# A two-helix minibinder against a YopX-like domain protein

Let's start with the surface the binder covers. It belongs to a YopX-like domain protein from an unclassified Caudoviricetes virus. Strands and loops form a patch of aromatic and aliphatic side chains, with a short helical stretch to one side and charged and polar residues around the rim. Our 63-residue binder lays two helices across it.

Here is the target: MIEIKFKGTHPQSNVVMAVCVIDWMNNEVYFEHDSDIGYGIEECKLKQFTGLKDKNGVDIYDGDLLKWDSVDLVMECKFELEDCAFVLSNARGKGGAMMNQDYMLNYRVINGD

And here is the starting binder: NSLYSIDEQIEMLYDLFFKLMKIYVALQASGIETDAVQEAMESTLEAMKDAAKAIKELERMEQ

Predicted structure:
Amino acid sequence: MIEIKFKGTHPQSNVVMAVCVIDWMNNEVYFEHDSDIGYGIEECKLKQFTGLKDKNGVDIYDGDLLKWDSVDLVMECKFELEDCAFVLSNARGKGGAMMNQDYMLNYRVINGD
Amino acid sequence: NSLYSIDEQIEMLYDLFFKLMKIYVALQASGIETDAVQEAMESTLEAMKDAAKAIKELERMEQ
């Protein structure tokens, strides 16, 4: 089963949290912890779940930084339109390798560190 | 005889790193020892870091 979910930056608190509803017709986003108030989609800087987990079972989202500790390498998760896929992007911004779950078992999400 | 810029050499090193990573994961999934490939990945990354330092030093010297 493909899991579709998002996280976003809550406009008032600046805290990144899970989104429970995206209402595309009304341009509204509702967060899990504040589901009574809708915010504009563009205010929330939505990031899509990739369907993949890091070595610690942490969900990987669009734009996350990923570190392979034993080789001291940091990559960025980036959606590449030409490939219609998430890729590990090098420090120079070019797409490197298309992501899959086997690759991600060697990476750790670090953008919360 | 070709002469690559430092920027082109760094991009070639990234390409090599990704090819090595794919080999590493294939060996890992097959239960085969990965030490030699991991050492190659580490060496490639160190070369990239050294090239980046050289670029910064050259830029500093031009000021």
């Amino acid at each position: 089963m493909i899991e579709i979910k998002f996280k976003g930056t809550h406009p008032q608190s600046n805290v990144v949290m899970a989104v429970c509803v995206i209402d595309w017709m009304n341009n509204e986003v509702y967060f899990e912890h504040d589901s009574d108030i809708g915010y504009g989609i563009e205010e929330c800087k939505l990031k899509q779940f990739t369907g993949l987990k890091d070595k610690n079972g942490v969900d990987i989202y669009d734009g996350d930084l990923l570190k392979w500790d034993s080789v001291d390498l940091v990559m960025e998760c980036k959606f590449e339109l030409e490939d219609c896929a998430f890729v590990l992007s090098n420090a120079r911004g070019k797409g490197g390798a298309m992501m899959n779950q086997d690759y991600m078992l060697n990476y750790r999400v670090i953008n919360g560190d | 005889n070709s002469l690559y810029s430092i920027d082109e050499q760094i991009e070639m090193l990234y390409d090599l790193f990704f090819k090595l990573m794919k080999i590493y994961v294939a060996l890992q999934a097959s239960g085969i020892e990965t030490d030699a490939v991991q050492e190659a990945m580490e060496s490639t990354l160190e070369a990239m870091k050294d090239a980046a330092k050289a670029i910064k030093e050259l830029e500093r010297m031009e000021q």

Every structure here is a model, and every effect on binding comes from computation rather than experiment. In each round, a script edits the best design so far, and we compare the result with that design. Edits always refer to binder positions.

## The target's V71–L73 loop and D102

Round 1 is F17Y, and the change is predicted to hurt binding. The binder's F17, on helix 1, rests against the target's V71, L73 and M75. Tyrosine brings a hydroxyl into these greasy surroundings, but the variant cannot be placed reliably on the target, so we can't say what the hydroxyl does. We keep phenylalanine.

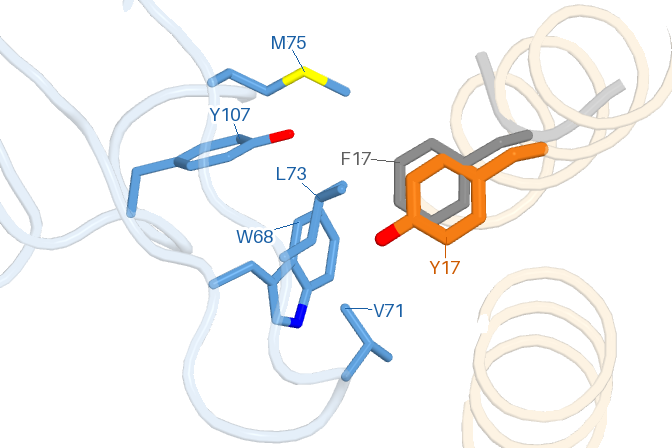
F17Y overlaid on the earlier pose near W68, V71, L73, M75 and Y107, with the old side chain gray, the new one orange and target residues blue. The close-ups each come from a single predicted structure, whose polar contacts are dashed; the text follows the consensus of the predictions, so the two can differ.

Round 2 is L45E, whose predicted affinity is lower than that of the best design so far. On helix 2, L45 covers the target's V71 and L73. Glutamate trades that hydrophobic cover for a charge, a possible cost, though again there is no trustworthy pose to inspect. Leucine stays.

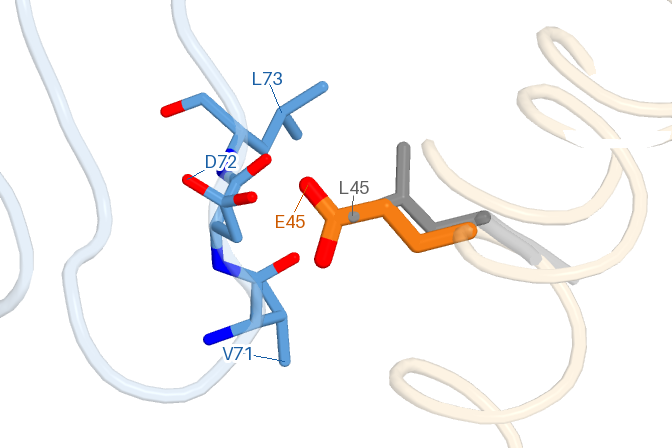
L45E overlaid on the earlier pose, beside the target's V71, D72 and L73.

Round 3 puts A29K in place, and the binder is predicted to outbind the best design so far. Alanine, on helix 1, makes no lasting contact. Lysine is long enough to lie against the target's D102 and form a salt bridge with it, which probably explains the gain. We carry A29K forward.

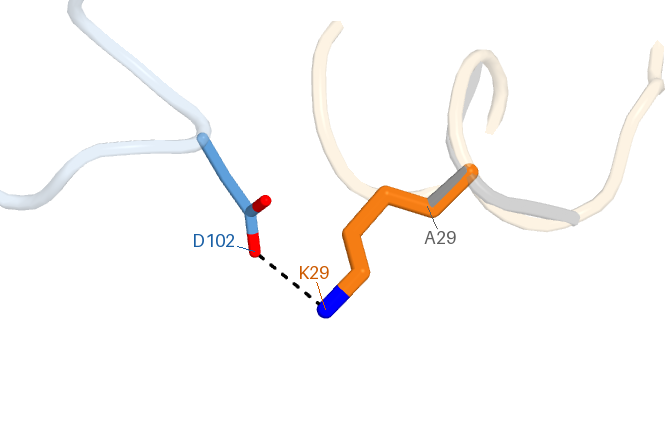
A29K with the target's D102.

## Helix 1 along the target's strands

Round 4 combines Y14F and F17M, and the pair is predicted to hurt binding. F14 retains the target's M75 and N90 and adds S89, while M17 keeps L73 but lets go of V71 and M75. Elsewhere, the binder's Y24 meets the target's N106, and its E11 loses a hydrogen bond to the target's N90. We can't divide the blame, and both edits are dropped.

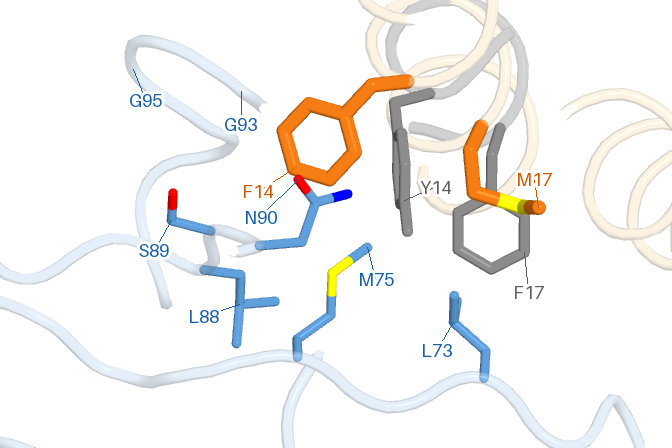
Y14F and F17M among the target's L73, M75, L88, S89 and N90.

Round 5 tries F17Y again, now alongside K29, and the modelled affinity is lower than that of the best design so far. This time we have a pose. The ring keeps the target's V71, L73 and M75, and the hydroxyl forms a hydrogen bond with its Y107. Those contacts don't explain the loss, and we stay with F17.

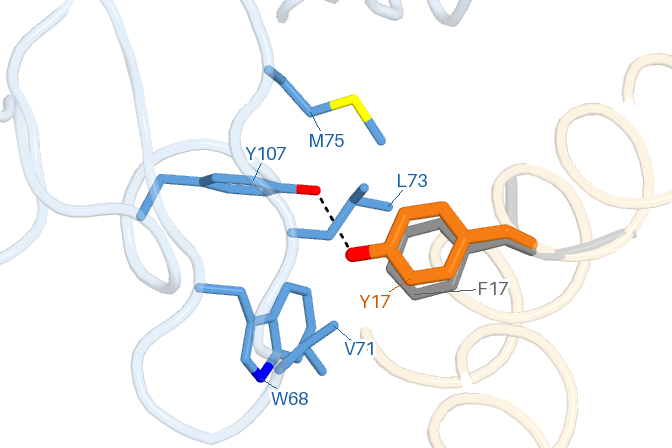
F17Y with the target's W68, V71, L73, M75 and Y107.

In round 6, with E11M in place, the binder is expected to underperform the best design so far. Methionine leans on the target's R92 but cannot reproduce glutamate's hydrogen bond to N90. A hydrophobic chain may simply suit this polar rim less well. We keep E11.

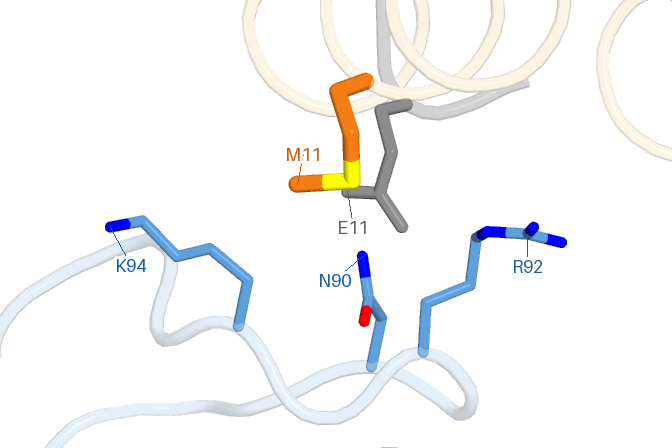
E11M near the target's N90, R92 and K94.

Round 7 is M21K, a change predicted to hurt binding badly. M21 nestles among the target's W68, L88, Y103 and Y107. Lysine has similar length, but its charge would presumably be buried among rings and a leucine, a costly place to give up water. No convincing pose emerges, and the edit is discarded.

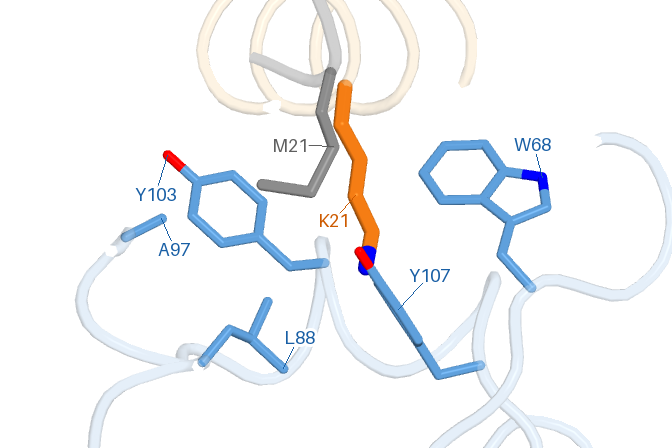
M21K overlaid on the earlier pose, among the target's W68, L88, Y103 and Y107.

Round 8 pairs E11S with F18H, and predicted affinity falls far below that of the best design so far. Before the edits, E11 bonds to the target's N90, and F18 lies over its M75, L88, G96 and A97. Serine is shorter than glutamate, and histidine more polar than phenylalanine. Either could matter, the pose is uncertain, and neither is kept.

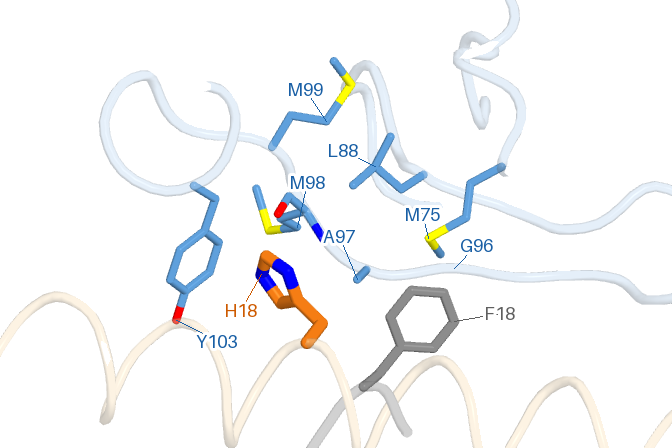
F18H near the target's M75, L88, G96 and A97.

## Helix 2 and the rim of the site

Round 9 returns to L45E, now with K29 present, and the binder is predicted to outbind the best design so far. Glutamate keeps leucine's contacts with the target's V71 and L73 and hydrogen-bonds to the backbone of D72, despite that residue's like charge. The binder's Y14 and M48 also reach L73, and its E42 bonds to the target's S70. These additions may account for the gain, though not for the contrast with round 2. We adopt L45E.

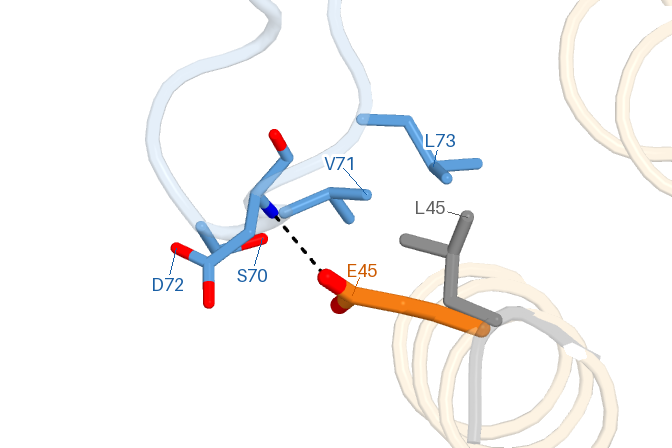
L45E with the target's S70, V71, D72 and L73.

Round 10 brings I23T and E45D, which together are predicted to help binding greatly. Position 23, on helix 1, has no stable target contact before or after. D45 leaves the target's D72 and hydrogen-bonds to its W68 and S70, possibly easing charge repulsion.

The neighbors rearrange too. The binder's V25 and M48 meet W68, and its K22 meets the target's A97, while its Q38 and E42 release S70 and its M41 releases W68. We can't credit either edit alone, and both go forward.

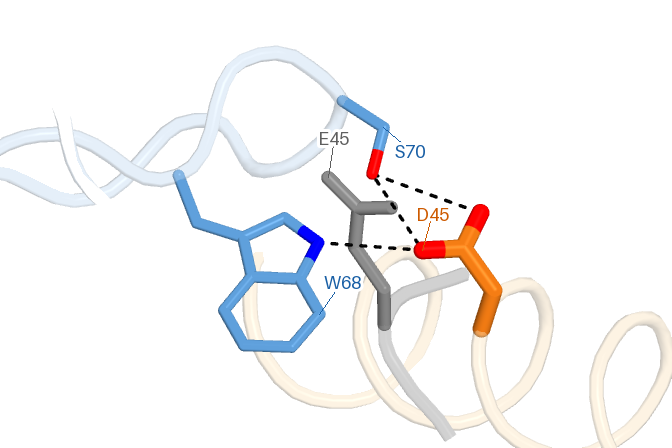
E45D with the target's W68 and S70, the old binder overlaid on the new pose.

Round 11 is Q28K with E59Y, and the computed affinity is lower than that of the best design so far. On helix 1, K28 preserves glutamine's hydrogen bond to the target's N106. On helix 2, Y59 settles against the target's R92, which glutamate only grazes. But the binder's Y14 loses R92, and its D45 loses the bond to S70. Those losses may outweigh the new contact, and we drop both edits.

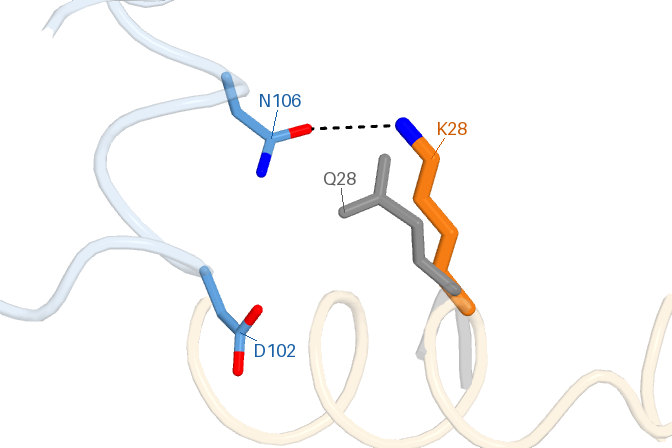
Q28K near the target's D102 and N106.

## Helix 1 between the target's K94 and Y107

In round 12, with E11A and F17M in place, the binder is predicted to roughly match the best design so far. Alanine gives up E11's contact with the target's K94, and M17 holds L73 and M75 but not V71. Meanwhile, the binder's D7 forms a salt bridge with K94, and its Y14 reaches M75, perhaps compensating. Neither edit is taken up.

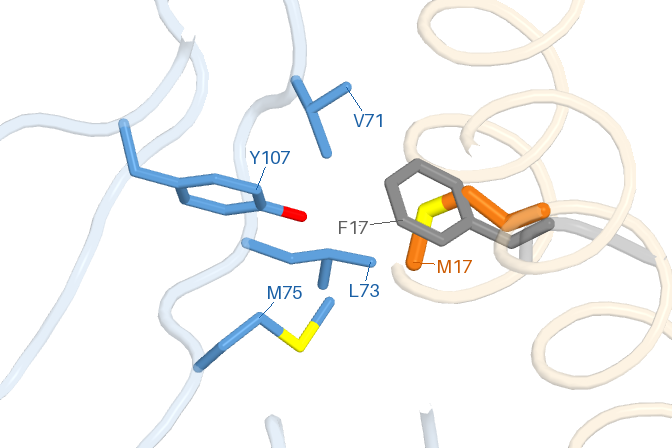
F17M with the target's V71, L73, M75 and Y107.

Round 13 is Y14Q, and the change is predicted to hurt binding severely. Tyrosine spans the target's L73, N90 and R92, whereas glutamine engages only N90, albeit with a hydrogen bond. The binder's F17, K22 and V25 also shed contacts, while helix 2 picks some up. The broad ring seems to help seat helix 1, and we keep it.

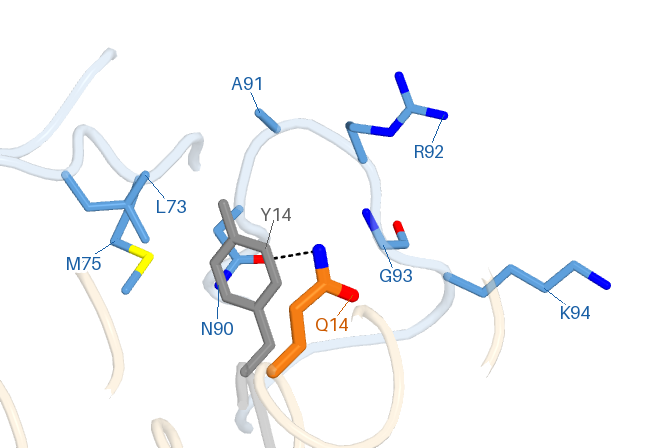
Y14Q near the target's L73, M75, N90 and R92.

Round 14 combines F17Y and D45E, and predicted affinity is higher than that of the best design so far. Y17 keeps the target's V71, L73 and M75 and bonds to Y107. E45 retains aspartate's hydrogen bonds to W68 and S70, so these don't require the shorter acid. The binder's Y14 gains M75, and its M21 loses L88.

Notice that the Y107 bond also forms in round 5, with the opposite outcome, so it can't be the whole explanation. We carry both edits forward, crediting only the pair.

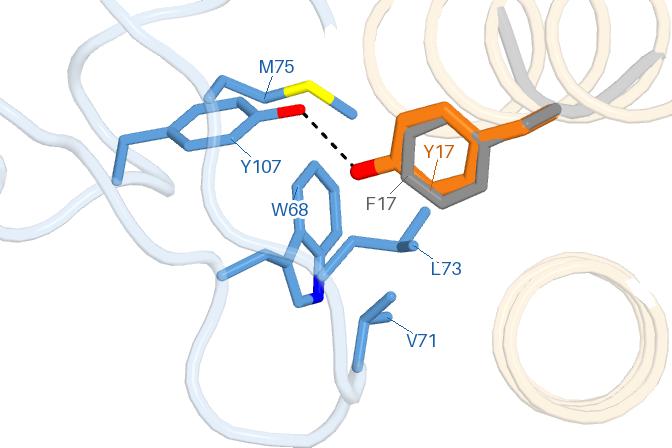
F17Y among the target's W68, V71, L73, M75 and Y107.

In round 15, with E11S in place, the binder is predicted to fall far short of the best design so far. Here E11 merely brushes the target's K94, and the serine variant has no dependable pose. So faint a contact doesn't explain the drop. Serine favors helices less than glutamate or alanine does, which might contribute. E11 stays.

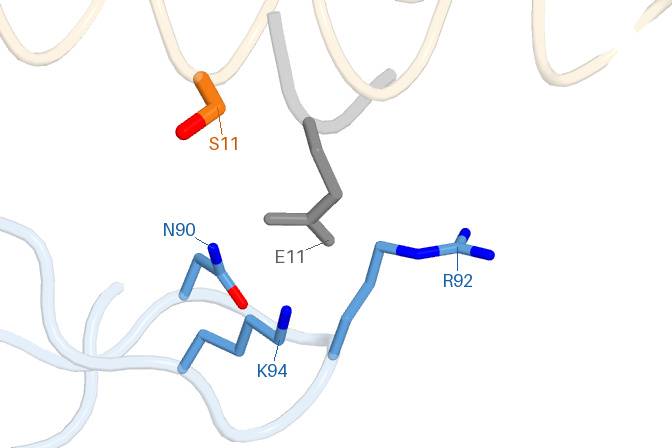
E11S overlaid on the earlier pose, near the target's N90, R92 and K94.

Round 16 is F18I, a change predicted to hurt binding sharply. F18 covers the target's M75, L88, G96 and A97, where the small glycine and alanine leave room for a flat ring. Branched isoleucine gives no credible pose. Recalling the histidine in round 8, I'd infer that this spot needs both flatness and hydrophobicity. We retain F18.

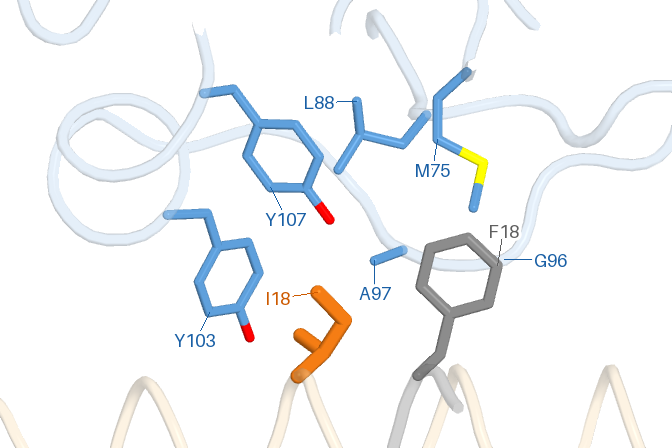
F18I overlaid on the earlier pose, near the target's M75, L88, G96 and A97.

## Both helices around the target's W68, L73 and R92

Round 17 pairs V25L with I55F, and the expected affinity is far lower than that of the best design so far. V25, on helix 1, fits among the target's W68, D102 and Y103, while I55, on helix 2, touches its L73. Both replacements are bulkier, so crowding is plausible, but without a reliable pose or separate tests we can't locate it. Both are dropped.

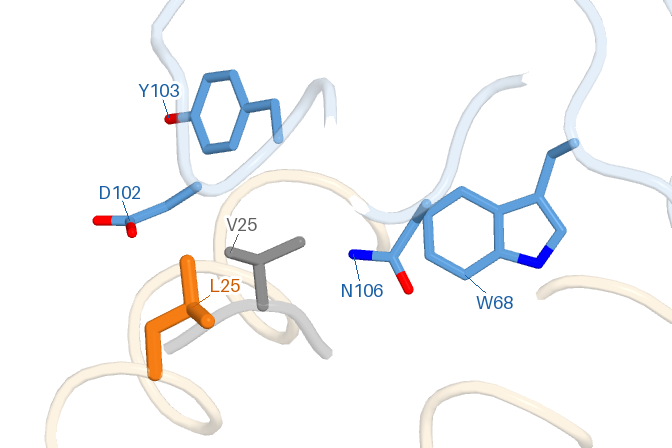
V25L overlaid on the earlier pose, near the target's W68, D102, Y103 and N106.

In round 18, with Y24F in place, the binder is predicted to underperform the best design so far by a wide margin. Either ring lies against the target's W68. Yet the binder's V25 loses W68, and its I10 and Y14 lose R92, while its E45 gains V71. Helix 1 may have shifted, though the contacts don't show why removing a hydroxyl would do that. We keep Y24.

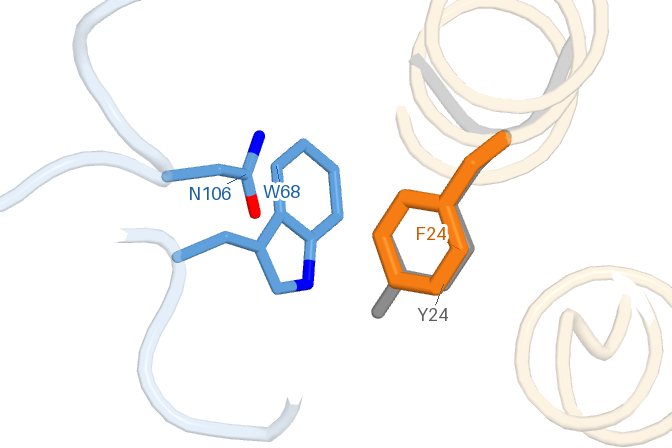
Y24F with the target's W68 and N106.

Round 19 is A52E with E59S, both on helix 2, and the pair is predicted to hurt binding greatly. E52 exchanges alanine's contact with the target's L73 for a salt bridge to R92, and S59 gives up a glancing contact with that arginine. The binder's E45 loses its bonds to W68 and S70, which its Q38 takes over, and its M41 replaces V25 against W68. The salt bridge may come at the price of reseating the helices. Neither edit is kept.

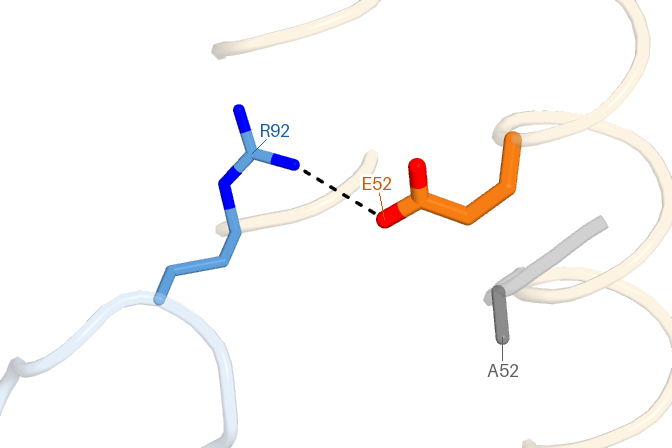
A52E with the target's R92, the old binder overlaid on the new pose.

## What this target wants from a binder

The best design overall comes from round 14 and carries F17Y, I23T, A29K and L45E. Its interface is modelled with confidence, and it is predicted to bind far better than the starting design.

Here is its sequence: NSLYSIDEQIEMLYDLYFKLMKTYVALQKSGIETDAVQEAMESTEEAMKDAAKAIKELERMEQ

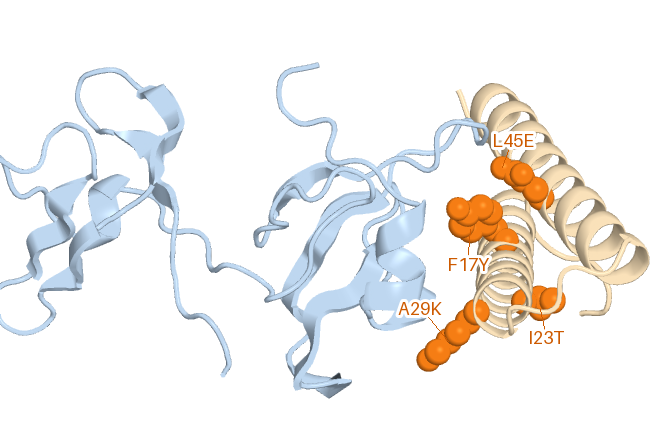
The whole final complex, with the target pale blue, the binder pale orange and side chains that differ from the start as orange spheres.

The predictions favor a broad aromatic and hydrophobic face on the binder's helix 1. That means Y14 across the target's L73, M75, N90 and R92, a flat, nonpolar F18 over its G96 and A97, and an uncharged M21 among its W68, Y103 and Y107. They also favor Y24 against the target's W68, with compact V25 beside it. A ring at binder position 17 covers V71, L73 and M75, though the choice of ring depends on the rest of the design.

At the rim, they favor a lysine at binder position 29 for the target's D102 and, in the later designs, an acid at position 45 that bonds to its W68 and S70. T23 comes along with no demonstrated role of its own.

They argue against a charge at binder position 21, glutamine at 14, isoleucine at 18, phenylalanine at 24, and serine or methionine at 11. More tentatively, since the edits come in pairs, they discourage extra bulk at 25 and 55 and a charge at 52. Above all, they favor new polar contacts that leave the hydrophobic face well seated.